Researcher: The target is an RloB family protein from Lactobacillaceae, and the sequence may be one domain of it.

Target sequence: MARVKKERPLKKLIAIFVEGPTEKEYFEQLKQQKNLGGATAVRIDTLSGSGDYVDKAEKQIKSSPLFRKRNVTQKVLVYDANHASEKVLQSLFEKARRKGYDVAFSNVSFEVWLLAHFQVMTDKVISEERLVKLLSNHLNEGYGKGNPNHIAKILKGLESAHINTVTINDISFQRQATSVGKIIEGLL

Starting binder, the first reference: MSELEKAIEAIKGGEMKLFEDEDGNEFLAVRAKNSPEPKGVEVKDDDEYIEALEEFAEMLEEAEQ

Structure prediction before any mutation:
């Protein structure tokens, strides 16, 4: 028998924009694992096509009746240093700040954050190719971008990832760094 | 009519509300402006909540045009 216990405030809406299948799968599984169904609902959209990353996110927001009628309380861009020159990155960050986006940024790539689930990370830059090899070693098979089983194994180490990135949990265009962990803490 | 159905029927035009029943189930409900009937659905996770929210926001937007 369904009885109304209480009218509740509408949930806070968080929008996360990603560029690839790896980030998409990671945040979708994180969302399920942490189930925010109480006060917060999270939407994860993949941005594709040409053009400025912030402009693509703004276009996606403007095309949605949801975003036009309800306030998105937090907007997040997930972005890697290896996708652009430093000049482009600086421009992206200034526009992101002006438009009210938080940036979950990794130098050189999101795989820095993923590798942190298995090992301590330092500010010494590791190439994307080597990051993939190190991930493959920990997984005992070739790392597959966007592979759901790999992401599930990686997420078992989430608490370790926060510890393993404590010295690099910032934004840097020159050093190995990732702000993904800090952004995740603010979502939960 | 259940208490949930009564609460949904009481929603005014242009309003969207979230309800929780005694078992903890969540329901999103809306009444478009000038609509004789509200619409309500159970939402079991974030994806269902967001999907319903998008649909209901579109209904409200269309009714205002």
């Amino acid at each position: 028998m369904a009885r109304v216990k209480k009218e509740r405030p509408l949930k806070k809406l968080i929008a996360i924009f990603v560029e690839g299948p790896t980030e998409k799968e990671y945040f979708e599984q994180l969302k399920q694992q942490k189930n925010l169904g109480g006060a917060t609902a999270v939407r994860i959209d993949t941005l594709s096509g040409s053009g400025d990353y912030v402009d693509k996110a703004e276009k996606q927001i403007k095309s949605s009746p949801l975003f036009r009628k309800r306030n998105v309380t937090q907007k997040v861009l997930v972005y890697d240093a290896n996708h652009a020159s430093e000049k482009v990155l600086q421009s992206l960050f200034e526009k992101a700040r002006r438009k009210g986006y938080d940036v979950a940024f990794s130098n050189v790539s999101f795989e820095v954050w993923l590798l942190a689930h298995f090992q301590v990370m330092t500010d010494k830059v590791i190439s994307e190719e080597r990051l993939v090899k190190l991930l493959s070693n920990h997984l005992n098979e070739g790392y597959g971008k966007g592979n759901p089983n790999h992401i599930a194994k990686i997420l078992k180490g989430l608490e370790s990832a926060h510890i393993n990135t404590v010295t690099i949990n910032d934004i840097s265009f020159q050093r190995q760094a990732t702000s993904v962990g800090k952004i995740i803490e603010g979502l939960l | 009519m259940s208490e949930l159905e009564k609460a949904i029927e009481a929603i005014k035009g242009g309003e969207m509300k979230l309800f929780e029943d005694e078992d903890g189930n969540e329901f999103l409900a809306v009444r478009a402006k000038n609509s004789p009937e509200p619409k309500g659905v159970e939402v079991k996770d974030d994806d269902e909540y967001i999907e319903a929210l998008e649909e209901f926001a579109e209904m409200l937007e269309e009714a205002e045009q």

Modeller: Every structure and every effect on binding discussed here is at best a reasonable guess from a structure prediction model; none of it is measured.

Researcher: Take Glu64 to Ile, near the C-terminal end of the binder's helix 2. Is this edit likely to strengthen binding?

Modeller: No, it probably weakens it, so the reference stays. Glu64 forms a salt bridge with the target's Lys69. Ile64 finds no steady partner on the target, and Ala57 on the same helix also loses its packing against Lys69. The likely reason is charge: an uncharged Ile cannot pair with a lysine.

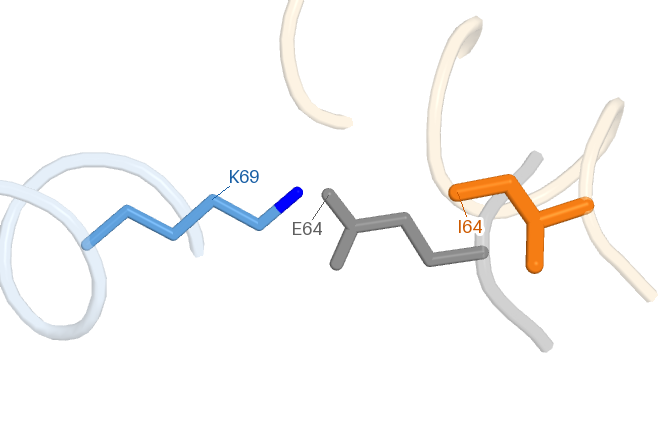
Glu64 to Ile beside target Lys69, with the old side chain gray, the new one orange and the target's residue blue. Only one of the repeated predictions is pictured each time, with dashes for its possible hydrogen bonds; the text goes by what most predictions agree on, which may be fewer bonds.

Researcher: Next is Ile50 to Leu, in the middle of helix 2. Does the binder bind the target better with Leu50?

Modeller: Yes, better, according to the prediction, and this variant becomes the reference. Ile50 packs on the target's Ala41, Val42 and Arg43. Leu50 keeps Ala41 and Arg43 but trades Val42 for Leu66. Both side chains are greasy and the same size, so the gain probably comes from a different fit, though the contacts alone don't prove it.

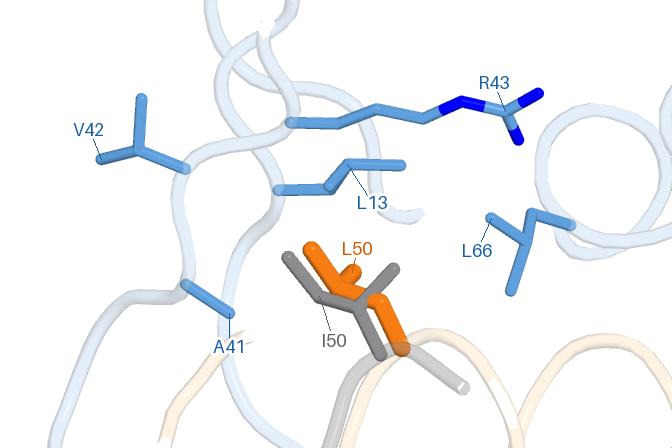
Ile50 to Leu, with target Ala41, Val42, Arg43 and Leu66 among the residues drawn.

Researcher: Now strand 1 of the binder, with Leu18 to Lys. Does this variant weaken or strengthen the association of the binder with the target?

Modeller: It weakens it, by a large predicted margin, and the reference stays. Leu18 packs on the target's Arg8 and Lys11, while its backbone hydrogen-bonds to the backbone of Arg8. With Lys18 the model no longer places the binder reliably, so the new contacts can't be read. A plausible cause is repulsion, since the edit brings a positive charge to a spot lined by two others.

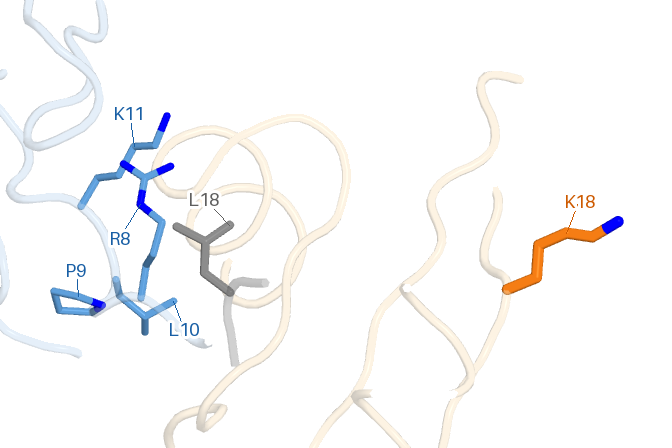
Leu18 to Lys, laid onto the earlier design's pose, near target Arg8 and Lys11.

Researcher: At the same position, consider Leu18 to Tyr. Is that edit likely to strengthen binding?

Modeller: No, it is probably neutral, so the reference is unchanged. Tyr18 keeps the backbone pairing with Arg8 and the packing on Arg8 and Lys11, and it adds packing on the target's Leu10. Nearby, Lys11 swaps its salt bridge with the binder's Glu26 for one with Asp46. An uncharged aromatic ring seems able to do Leu's job here, without a predicted benefit from its extra size.

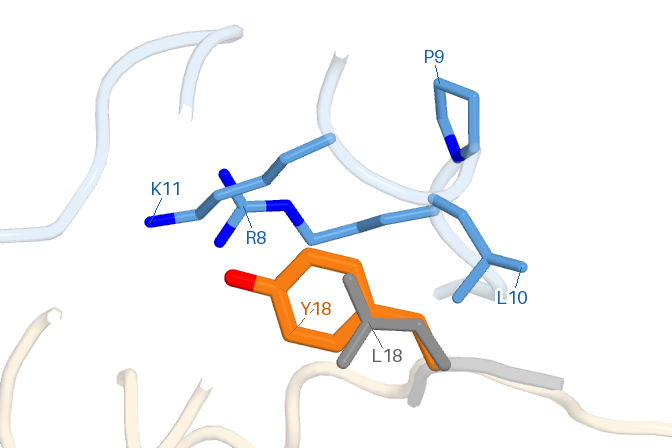
Leu18 to Tyr, near target Arg8, Leu10 and Lys11.

Researcher: Back on helix 2, the edit is Tyr49 to Trp. Does the binder bind the target better with Trp49?

Modeller: No, much worse, in the model's estimate, and the reference stays. The side chain of Tyr49 hydrogen-bonds to the backbone of the target's Lys11 and packs on Lys11 and Ala41. Trp49 keeps the packing but loses the hydrogen bond. The binder's Asp46 also loses its hydrogen bond to the backbone of Val42. Trp is bulkier and lacks Tyr's hydroxyl, which may account for the loss.

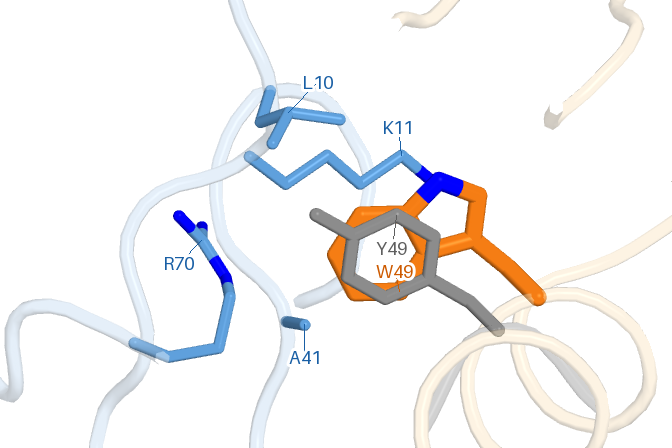
Tyr49 to Trp, with target Lys11 and Ala41 among the residues drawn.

Researcher: Two edits come together next, both on helix 2: Tyr49 to Lys and Glu54 to Tyr. Does this variant weaken or strengthen the association?

Modeller: It is predicted to weaken it greatly, so the reference is kept. In the reference, Tyr49 makes the contacts just described. Glu54 forms a salt bridge with the target's Arg43, hydrogen-bonds to Ser64 and packs on Leu66. The edited binder has no dependable placement, so its contacts can't be compared. Lys49 would put a positive charge near Lys11, and Tyr54 would give up the negative charge facing Arg43. Either could hurt, and the pair doesn't say which matters more.

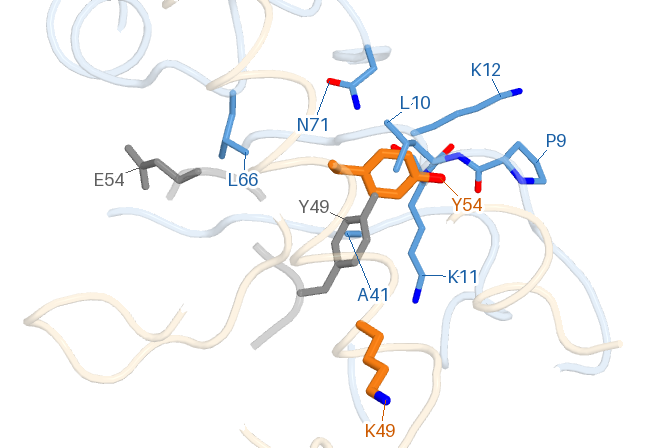
Tyr49 to Lys and Glu54 to Tyr, laid onto the earlier design's pose, near target Lys11, Ala41 and Leu66.

Researcher: On strand 1 again, Phe19 to His. Is this edit likely to strengthen binding?

Modeller: No, it probably weakens it, and the reference stands. Phe19 packs on the target's Val4 and Glu7, whereas His19 packs on Lys5 instead. Other contacts near that edge go too: Glu3 leaves Arg3, Leu4 leaves Val4, and the backbone of Glu20 loses a hydrogen bond with the backbone of Lys5. His is smaller and more polar than Phe, so it is probably a poorer partner for Val4.

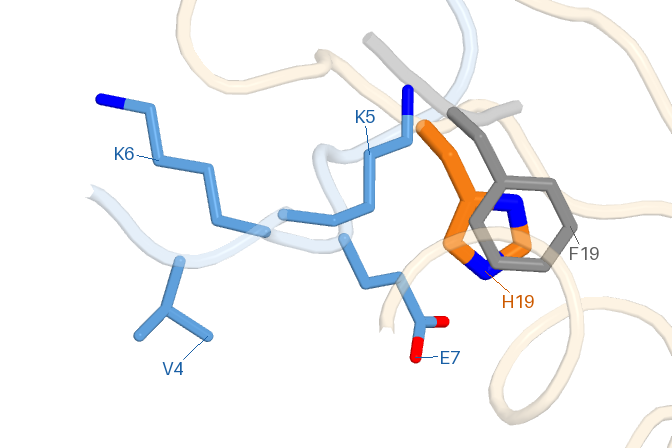
Phe19 to His, near target Val4, Lys5 and Glu7.

Researcher: Another pair on helix 2 is Leu50 to Lys with Leu53 to Asp. Does the binder bind the target better with these edits?

Modeller: No, far worse, by the prediction, and the reference remains. Leu50 packs on the target's Ala41, Arg43 and Leu66, and Leu53 also packs on Leu66. With both replaced, the model gives no trustworthy arrangement of the complex. Putting two charged side chains where greasy ones meet Leu66 is a likely cause, but the share of each edit is unknown.

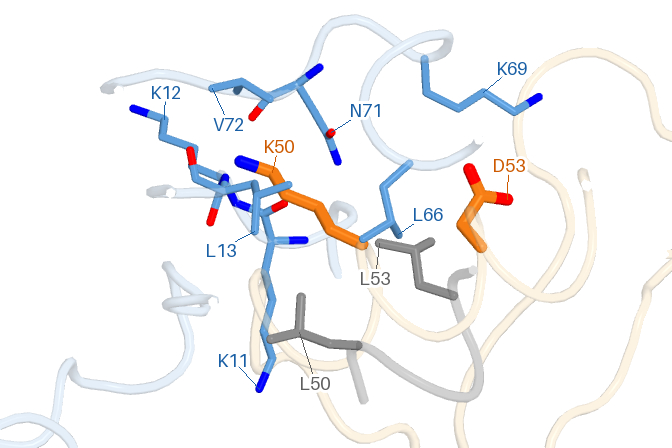
Leu50 to Lys and Leu53 to Asp, laid onto the earlier design's pose, with target Leu66 among the residues drawn.

Researcher: Then Glu3 to Asp, in helix 1, together with Glu61 to Arg, late in helix 2. Does this variant weaken or strengthen the association?

Modeller: It weakens it, on the model's reading, so the reference is unchanged. Glu3 packs on the target's Ala2 and Arg3, and the shorter Asp3 keeps only Arg3. Glu61 packs on Pro65 and forms a salt bridge with Arg68. Arg61 still lies against Arg68, but now as a like charge. That reversal is a reasonable suspect, though the pair doesn't isolate it.

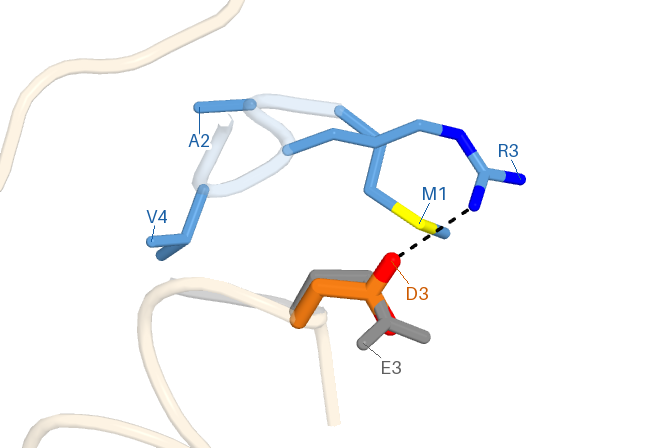
Glu3 to Asp, near target Ala2 and Arg3.

Researcher: Now Phe19 to Trp, with Asp45 to Pro in the loop before helix 2. Are these edits likely to strengthen binding?

Modeller: No, they probably weaken it severely, and the reference stays. Phe19 packs on Val4 and Glu7 of the target, while Asp45 has no steady target contact. The variant's placement isn't reliable enough to show what Trp19 or Pro45 does. Proline restricts the backbone and Trp is larger than Phe, so either edit could be responsible.

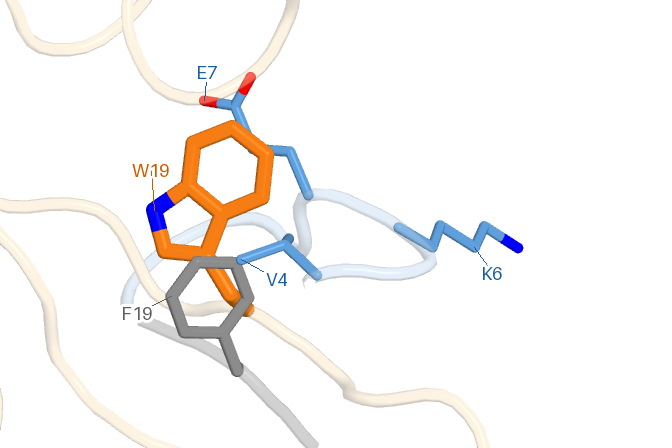
Phe19 to Trp, near target Val4 and Glu7.

Researcher: Two acidic residues of helix 2 change next: Glu54 to Asp and Glu61 to Tyr. Does the binder bind the target better with them?

Modeller: No, worse, as modelled, and the reference holds. Asp54 loses the salt bridge with Arg43 and the hydrogen bond to Ser64, and only grazes Ser64, Pro65 and Leu66. Tyr61 gives up the salt bridge with Arg68 and packs on Lys69 instead. Asp carries the same charge as Glu on a shorter side chain, so reach may matter at position 54. The two losses can't be told apart here.

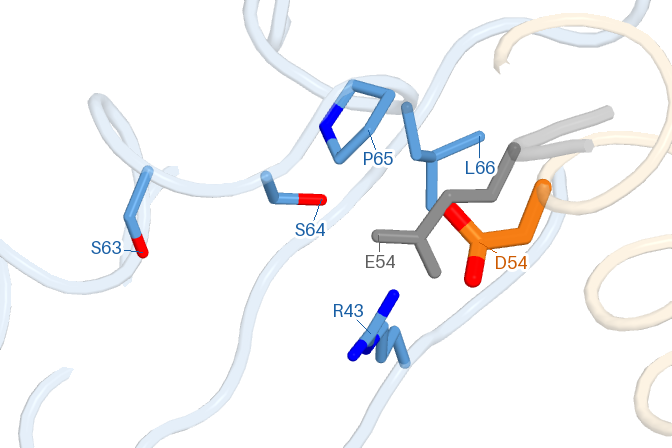
Glu54 to Asp, near target Arg43, Ser64 and Leu66.

Researcher: Next, Met16 to Ile on strand 1 and Leu53 to Met on helix 2. Does this variant weaken or strengthen the association?

Modeller: It is predicted to strengthen it, and it becomes the new reference. Met16 packs on the target's Leu10, which Ile16 touches only lightly. Met53 keeps Leu66 and adds Leu10 and Arg70. Elsewhere, the binder's Arg31 gains a salt bridge with Glu7, while Glu3 and Leu4 lose their packing on Arg3 and Val4. Met's long, flexible side chain may help it reach more of the surface, but the benefit belongs to the pair.

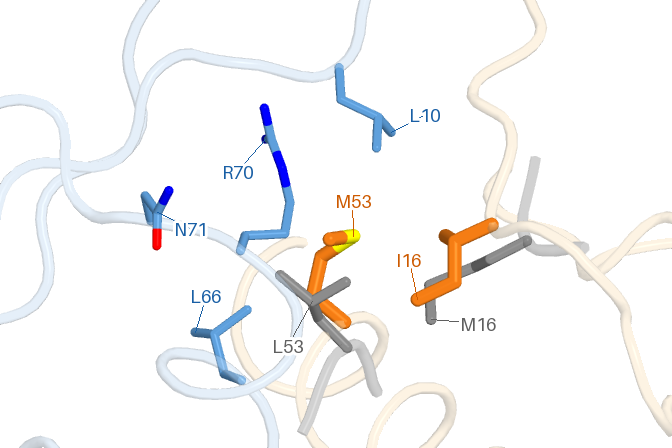
Met16 to Ile and Leu53 to Met, near target Leu10, Leu66 and Arg70.

Researcher: From that reference, take Pro38 to Asp, in a loop, and Glu54 to Trp. Are these edits likely to strengthen binding?

Modeller: No, they probably weaken it, so the reference stays. Pro38 only brushes the target's Lys5, and Asp38 has no steady contact. Glu54 now has a salt bridge with Arg43, hydrogen bonds to Ser64 and to the backbone of Leu66, and packing on Pro65 and Leu66. Trp54 packs on Arg43, Ser64 and Pro65, but has none of those polar links. Trp's bulk probably doesn't replace the lost charge, although the pair leaves some doubt.

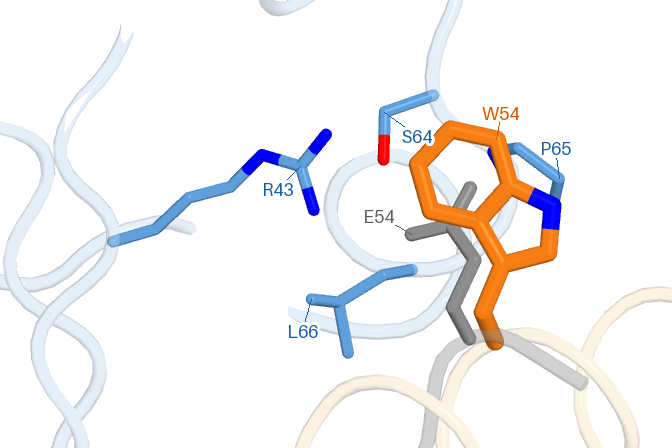
Glu54 to Trp, near target Arg43, Ser64, Pro65 and Leu66.

Researcher: Then Gly40 to Ala, in strand 3, with Asp47 to Asn, on helix 2. Does the binder bind the target better with these?

Modeller: Yes, better, in the prediction, and this variant is the new reference. Position 40 has no steady target contact before or after. Asp47 forms a salt bridge with the target's Lys31 but also sits close to Glu28, another negative charge. Asn47 hydrogen-bonds to both. Removing the repulsion from Glu28 plausibly helps, though Ala40 could contribute in ways the contacts don't show.

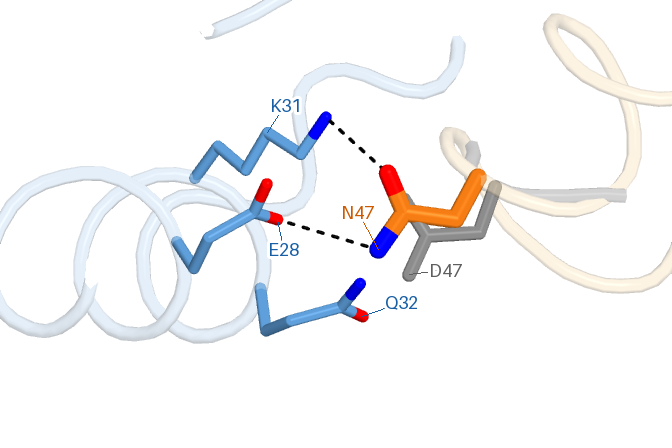
Asp47 to Asn, near target Glu28 and Lys31.

Researcher: Now Glu20 to Gln on strand 1 and Glu54 to Ser on helix 2. Does this variant weaken or strengthen the association?

Modeller: It weakens it, and by a lot according to the model, so the reference stays. Gln20 keeps its backbone hydrogen bond with the backbone of Lys6 and its packing on Arg8, but loses Glu20's salt bridge with Arg8. Ser54 barely reaches Arg43 and Leu66 and loses Glu54's salt bridge and hydrogen bonds. Glu26 also lets go of Arg8 and Lys11. Losing negative charge opposite arginines is the probable theme, with the two edits inseparable.

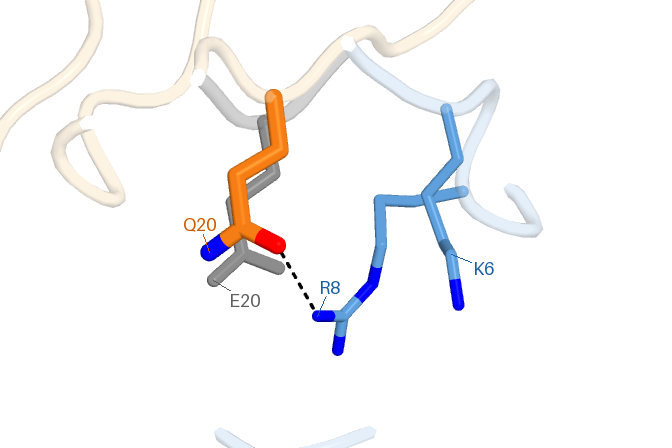
Glu20 to Gln, near target Lys6 and Arg8.

Researcher: Glu26 to Tyr, on strand 2, stands alone. Is this edit likely to strengthen binding?

Modeller: No, probably neutral, and the reference is kept. Glu26 forms salt bridges with the target's Arg8 and Lys11. Tyr26 drops both and packs on Leu36 instead. Asp46 also loses its salt bridge with Lys31. The new greasy contact may offset the lost charge pairs, which would fit an outcome close to even.

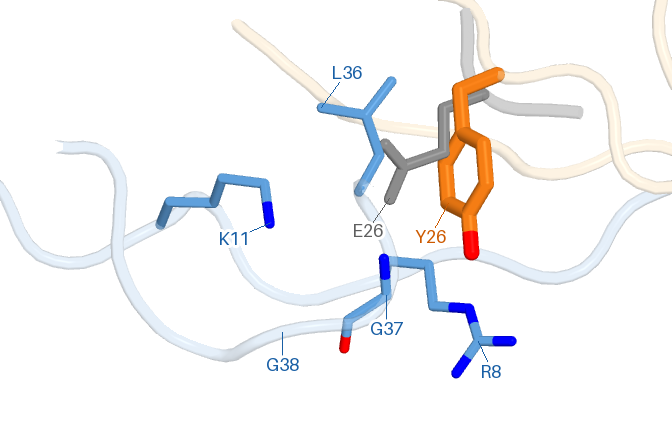
Glu26 to Tyr, near target Arg8, Lys11 and Leu36.

Researcher: And Asp46 to Phe, near the start of helix 2? Does the binder bind the target better with Phe46?

Modeller: No, far worse, on the prediction, so the reference doesn't change. Asp46 forms a salt bridge with the target's Lys31, and its side chain hydrogen-bonds to the backbone of Val42. Phe46 packs on Lys31, Asn35 and Leu36 but can make neither polar contact. Glu26 also loses Arg8, and Asn47 loses Glu28. A greasy ring is probably a poor substitute for a small acid here.

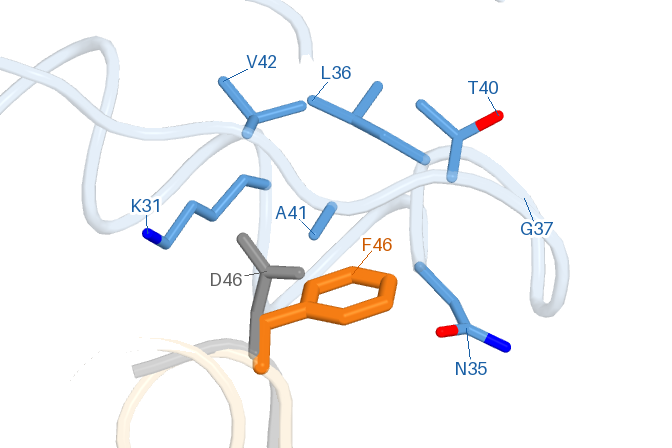
Asp46 to Phe, near target Lys31, Leu36 and Val42.

Researcher: Consider Lys17 to Asn with Glu20 to Val, both on strand 1. Does this variant weaken or strengthen the association?

Modeller: It is expected to weaken it greatly, and the reference stays. Lys17 packs on and forms a salt bridge with the target's Glu7, which Asn17 barely meets. Val20 keeps the backbone pairing with Lys6 and the packing on Arg8, but not the salt bridge with Arg8. Two charge pairs disappear together, a likely reason for the drop, and neither edit can be singled out.

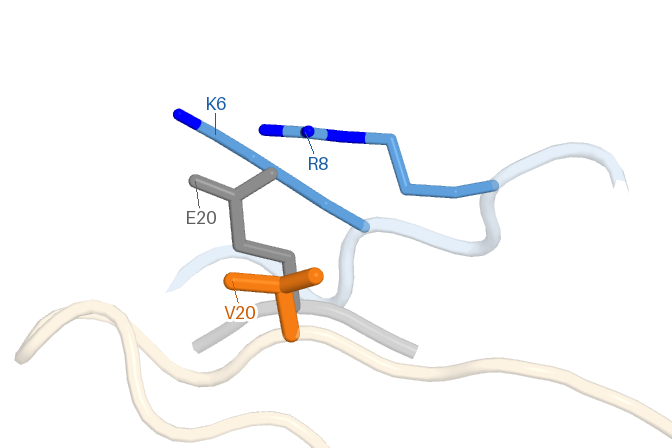
Glu20 to Val, near target Lys6 and Arg8.

Researcher: Which design is the overall best, then?

Modeller: The reference that came from Gly40 to Ala with Asp47 to Asn. It also carries Ile16, Leu50 and Met53, and it is predicted to bind far better than the starting design.

Best design: MSELEKAIEAIKGGEIKLFEDEDGNEFLAVRAKNSPEPKAVEVKDDNEYLEAMEEFAEMLEEAEQ

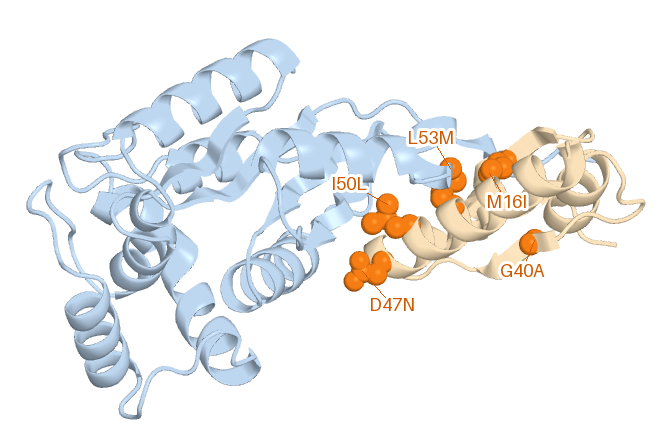
The whole complex of the best design, target pale blue and binder pale orange, with the side chains that differ from the start as orange spheres.

Researcher: What does this target want from a binder?

Modeller: The predictions favor two surfaces working together. On strand 1, the backbones of residues 18 and 20 pair with the target's Arg8 and Lys6. Position 18 wants an uncharged side chain: Leu and Tyr rank alike, while Lys fares far worse. Position 19 favors Phe over His, and Trp does badly in a pair. Lys17 and Glu20 match the charges of Glu7 and Arg8, and the variants that remove those matches rank far lower, though always alongside another edit.

On helix 2, Asp46 and Tyr49 look like anchors, since each hydrogen-bonds to the target's backbone and a bulkier aromatic replacement alone is costly. Position 50 favors Leu over Ile. Position 53 seems to suit Met, with the caveat that it arrived with Ile16. Asn47 suits a spot between Glu28 and Lys31, but it arrived with Ala40. At position 54, Glu outranks Asp, Ser, Tyr and Trp, each tried in a pair, so a long acidic side chain facing Arg43 is the safer choice. Glu61 likewise suits Arg68, again on paired evidence.

The things to avoid are positive charge near Arg8, Lys11 and Arg68, charged residues in the greasy patch around Leu66, and trading an acid for bulk without checking what it holds. That last rule is not absolute: Glu26 to Tyr comes out about even, so position 26 has some freedom.